The target is an NADH-dependent flavin reductase from Alphaproteobacteria.

Target sequence: MSDSAIFDATSIRALRDCCSRFATGVAVITTRTPEGDHGMTLSAFMSVSLDPPLICISVDKRAKMLPRIEASEQYVVNVLPEHMRAHALHFAGRPEAGLTDLFEERYGLPVLREAAAVIVTDLVQCVTAGDHVLLVGHVRHFRHDSFARPLLWYAGEFGSLAAWANPAI

Starting nanobody, numbered sequentially along the chain: EVQLVESGGGLVQAGGSLRLSCAASGSIEYIRRMGWYRQAPGKQRVVVASIGLLGSTDYSNSVKGRFTISRDNAKNTVYLQMNSLKPEDTAVYYCWLLGVFDKDYWGQGTQVTVSS

All structures and effects here come from a prediction model, and real binding may differ.

## Step 1: Gly52Val + Leu54Ile

Gly52Val + Leu54Ile sharply reduces predicted binding. In the starting binder's CDR2, Gly52 grazes target Glu73, while Leu54 rests against target Glu70, Leu123 and Cys126. The model cannot place the variant reliably. Either beta-branched side chain might crowd this loop, but their effects cannot be separated here.

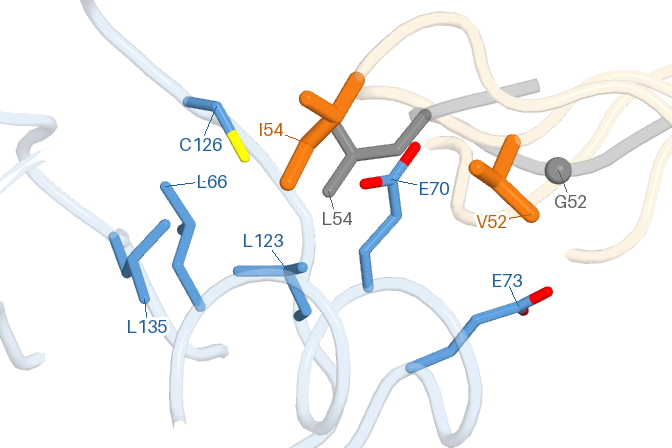
Gly52Val + Leu54Ile near target Glu70, Glu73, Leu123 and Cys126, with old side chains gray, new ones orange and target residues blue. Here and below, any dashes link polar atoms that lie close in one sampled model; the text goes by what most predictions agree on, which may be fewer bonds.

## Step 2: Val100His

With Val100His, the nanobody is far less likely to bind, by the model. Val100 in CDR3 lies against target His138, and the variant has no dependable binding position. A larger, more polar ring may fit poorly where a compact hydrophobic group sits.

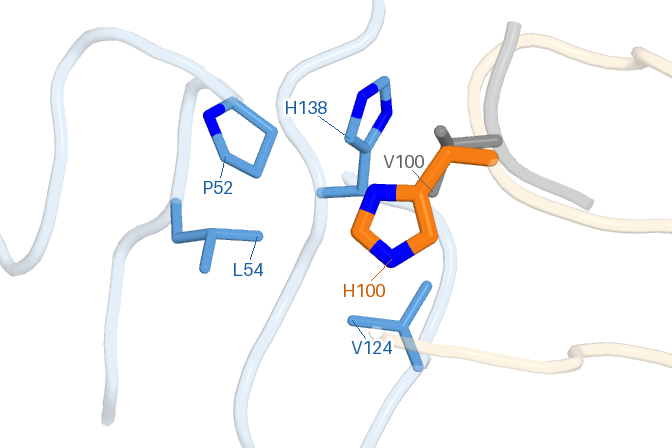
Val100His overlaid on the earlier pose, near target Pro52, Leu54, Val124 and His138.

## Step 3: Tyr30Phe + Asp102Asn

Tyr30Phe + Asp102Asn leaves predicted binding essentially unchanged, so neither change is kept. In CDR1, Phe30 retains the tyrosine's contacts with target Leu54 and Val124 but loses Gln125. In CDR3, Asn102 gives up a salt bridge to target Arg140 and also removes a negative charge near target Asp122. Those electrostatic effects may offset each other.

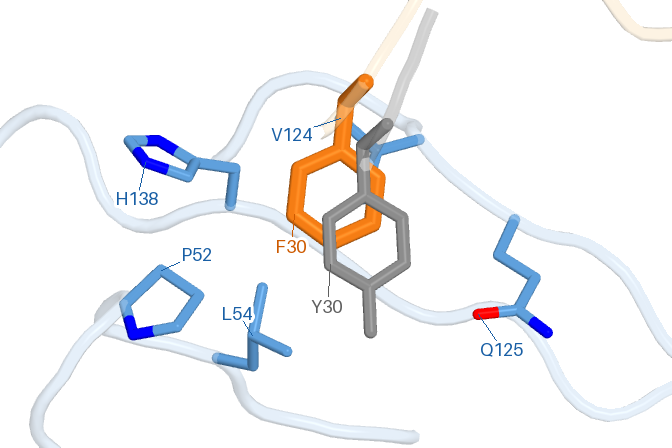
Tyr30Phe beside target Leu54, Val124 and Gln125.

## Step 4: Arg33Tyr

Predicted affinity decreases steeply with Arg33Tyr. Arg33 in CDR1 forms a salt bridge with target Glu73, which neutral tyrosine cannot replace. No convincing complex emerges, suggesting that this charge pair helps anchor the binder.

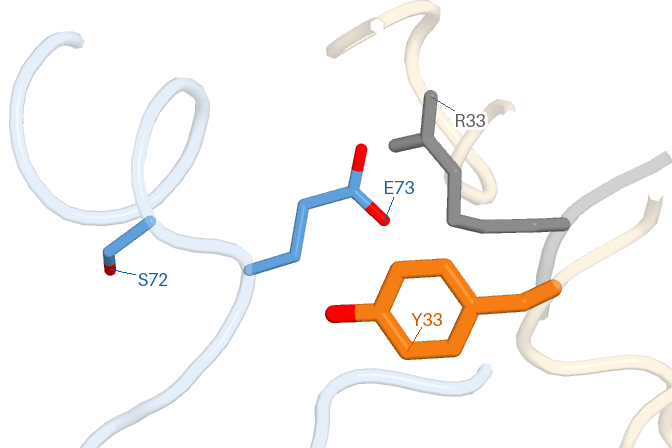
Arg33Tyr next to target Ser72 and Glu73.

## Step 5: Leu54Phe

Binder Leu54Phe makes little difference to predicted affinity and is set aside. The ring still meets target Glu70 and Cys126 but loses the leucine's contact with Leu123. This patch seems to accept a larger hydrophobic residue without rewarding it.

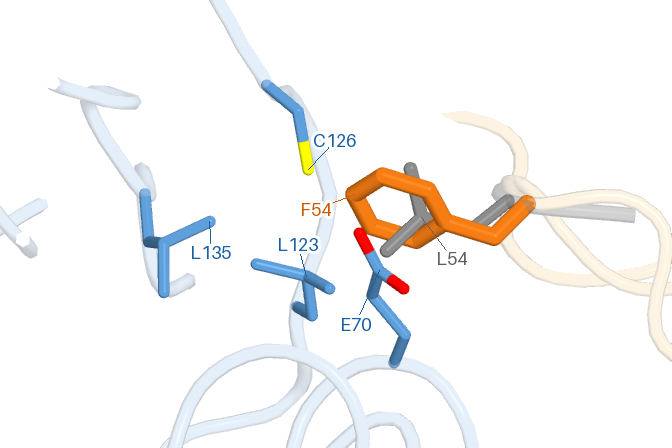
Binder Leu54Phe among target Glu70, Leu123, Cys126 and Leu135.

## Step 6: Asp102Val

Asp102Val is predicted to weaken binding greatly, leaving the starting design as the current lead. Valine cannot form the salt bridge to target Arg140, and the binder's placement becomes uncertain. Since asparagine also drops that bridge in step 3 with no net cost, the likelier problem is valine's hydrophobic, branched side chain in a charged neighborhood.

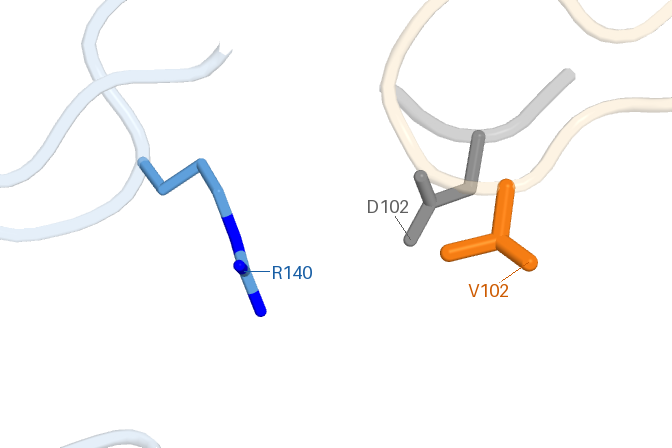
Asp102Val beside target Arg140.

## Step 7: Leu53Val + Ser56His

The modelled interaction gets stronger with Leu53Val + Ser56His, and this CDR2 variant becomes the current lead. Val53 keeps the contacts along the target strand at Leu123, Val124 and Gln125, and adds Cys126. His56 settles against target Glu70, whereas serine only brushes Glu70 and Glu73. Elsewhere, binder Tyr30 loses target Gln125 and binder Arg32 loses target Val124. A closer CDR2 fit may outweigh those losses, though neither change can be credited alone.

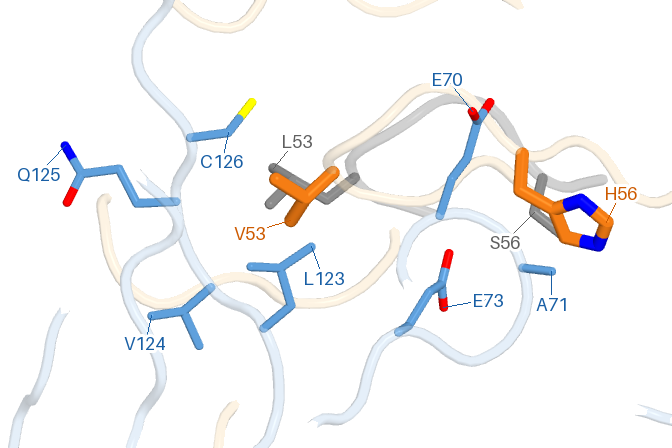
Leu53Val + Ser56His near target Glu70 and the strand from Leu123 to Cys126.

## Step 8: Val100Arg

Val100Arg reduces predicted binding relative to the current lead. Arg100 stays against target His138 and even adds a hydrogen bond to it, but binder Val53 loses target Gln125 and Cys126. Accommodating the long side chain may shift the binder, so a local gain costs packing in another loop.

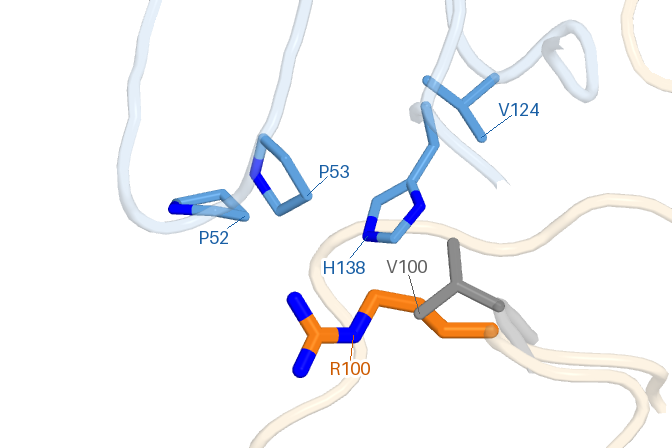
Val100Arg near target Pro52, Pro53, Val124 and His138.

## Step 9: Arg32Ser

Arg32Ser makes the modelled interaction much weaker. Arg32 in CDR1 lies against target Asp122 and forms a salt bridge with it, despite the nearby positive charge of target Arg140. Serine has neither the reach nor the charge for that job, which probably explains why the model finds no reliable arrangement.

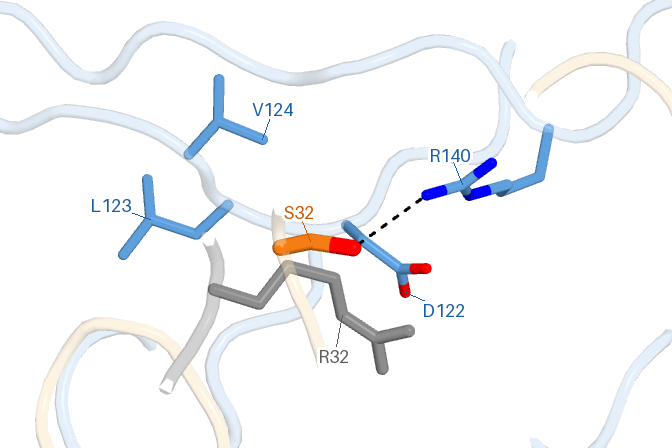
Arg32Ser near target Asp122, Val124 and Arg140.

## Step 10: Glu29Arg + His56Gly

Predicted binding is about the same with Glu29Arg + His56Gly, and the current lead stands. Position 29 in CDR1 makes no consistent target contact with either side chain, while Gly56 keeps only a trace of histidine's contact with target Glu70. This hints that His56 is dispensable, although compensation by Arg29 cannot be excluded.

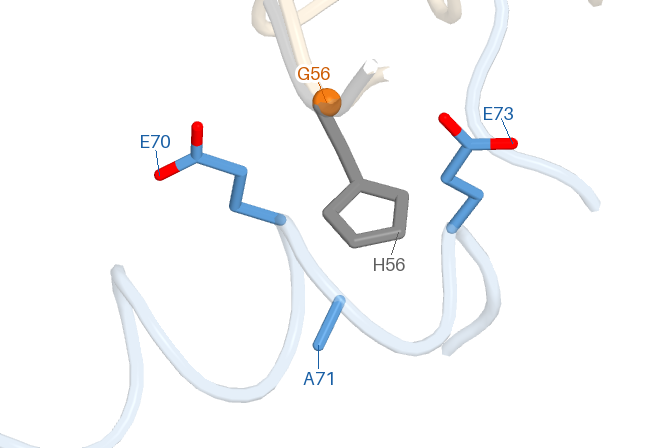
His56Gly beside target Glu70, Ala71 and Glu73.

## Step 11: Gly52Asp

Gly52Asp causes a large decrease in predicted affinity. The glycine sits just within reach of target Glu73, so aspartate would put both bulk and a like charge beside that carboxylate. With no trustworthy complex to inspect, crowding, repulsion and backbone strain all remain plausible.

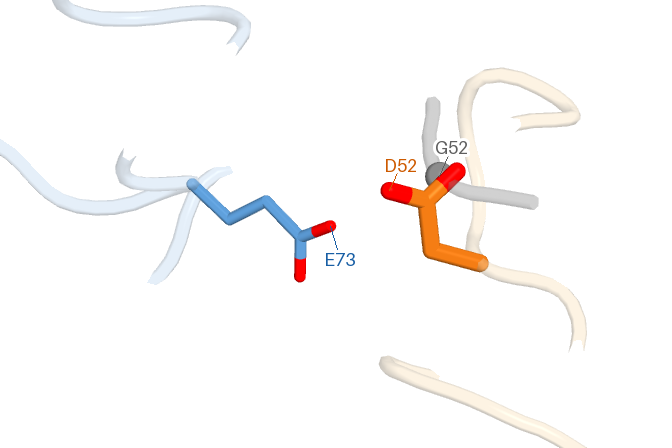
Gly52Asp next to target Glu73.

## Step 12: Tyr30Leu

Tyr30Leu improves predicted binding and joins the current lead. The tyrosine contacts target Pro52, Leu54 and Val124, whereas leucine keeps Pro52 and trades the others for His138. A smaller aliphatic side chain may sit more comfortably here than an aromatic ring, consistent with the lack of gain from the Phe30 variant in step 3.

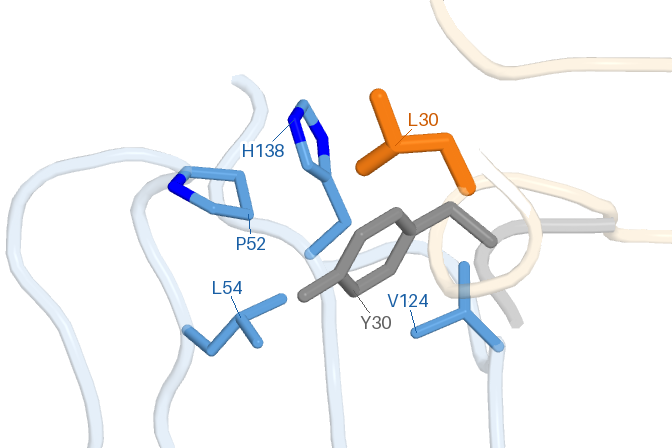
Tyr30Leu among target Pro52, Leu54, Val124 and His138.

## Step 13: Ile31Phe

With Ile31Phe, predicted affinity stays roughly level, so the change is not kept. Ile31 in CDR1 only skims target Val124, while Phe31 forms a backbone-to-backbone hydrogen bond with it. Binder Leu30 also gains target Gln125. Meanwhile, target Arg140 loses both its salt bridge with binder Asp102 and its unfavorable proximity to binder Arg32. The gains and losses appear to cancel.

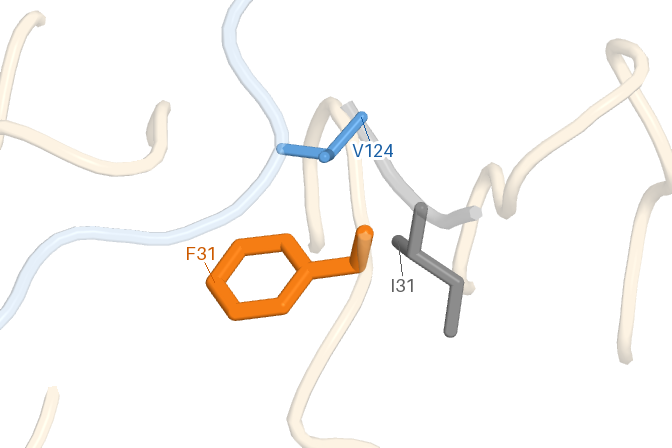
Ile31Phe beside target Val124.

## Step 14: Gly52Ala + Leu54Tyr

By the model, Gly52Ala + Leu54Tyr makes binding far less likely. In the current lead, binder Leu54 nestles among target Ile69, Glu70, Leu123, Cys126 and Leu135, and Gly52 lightly touches target Glu73. The variant cannot be placed with confidence. Tyrosine's hydroxyl may suit this largely hydrophobic patch poorly, but every variant replacing Gly52 fares badly, so even alanine could be responsible.

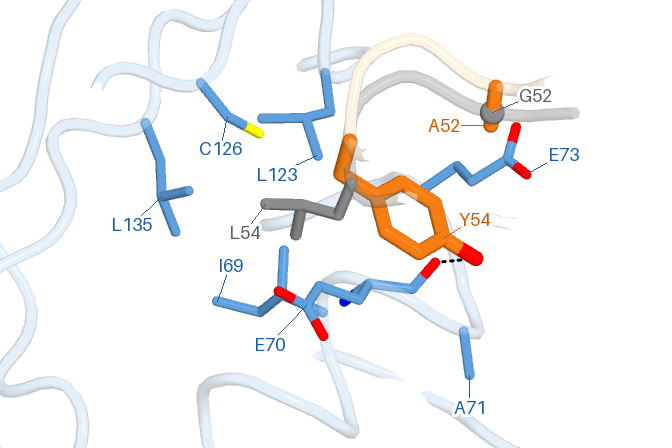
Gly52Ala + Leu54Tyr near target Ile69, Glu70, Glu73, Leu123, Cys126 and Leu135.

## Step 15: Phe101Arg

Phe101Arg is predicted to strengthen binding and is kept. Phe101 in CDR3 rests on target His138, whereas arginine makes only glancing contact with target Pro53 and His138. Binder Glu29 gains target Leu54, but binder Leu30 loses target Pro52, and binder Asp102 loses its salt bridge to target Arg140. These contacts do not readily explain the improvement.

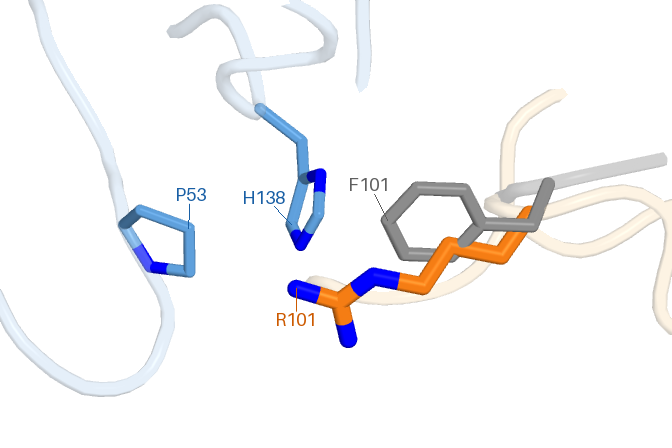
Phe101Arg near target Pro53 and His138.

## What this target wants

The best design carries Tyr30Leu + Leu53Val + Ser56His + Phe101Arg. Its predicted binding is much improved over the start, although the model is only moderately confident in the interface.

Final sequence: EVQLVESGGGLVQAGGSLRLSCAASGSIELIRRMGWYRQAPGKQRVVVASIGVLGHTDYSNSVKGRFTISRDNAKNTVYLQMNSLKPEDTAVYYCWLLGVRDKDYWGQGTQVTVSS

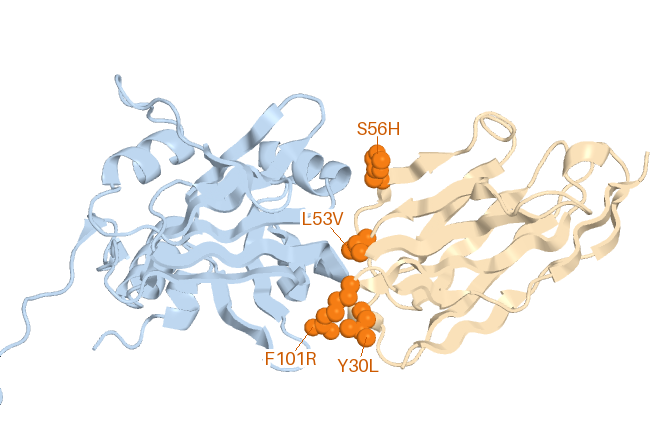
The final complex, with the target pale blue, the binder pale orange and side chains that differ from the start as orange spheres.

The predictions favor a binder with long, positive side chains at 32 and 33, where arginines pair with target Asp122 and Glu73. Alongside these, they favor hydrophobic CDR2 packing, with Val53 along the target strand from Leu123 to Cys126 and binder Leu54, or phenylalanine there, between that strand and the helix bearing Glu70. His56 adds contact with target Glu70 but seems less essential.

Compact aliphatic residues do best among those tried at binder positions 100 and 30. Val100 sits against target His138, while Leu30 helps when introduced without being a main contact in the final complex. Arginine is preferred to phenylalanine at 101, for unclear reasons.

By the same predictions, avoid removing Arg32 or Arg33, replacing Gly52, putting a large polar residue at 100, or placing valine at 102, where a small polar side chain appears to matter more than the salt bridge.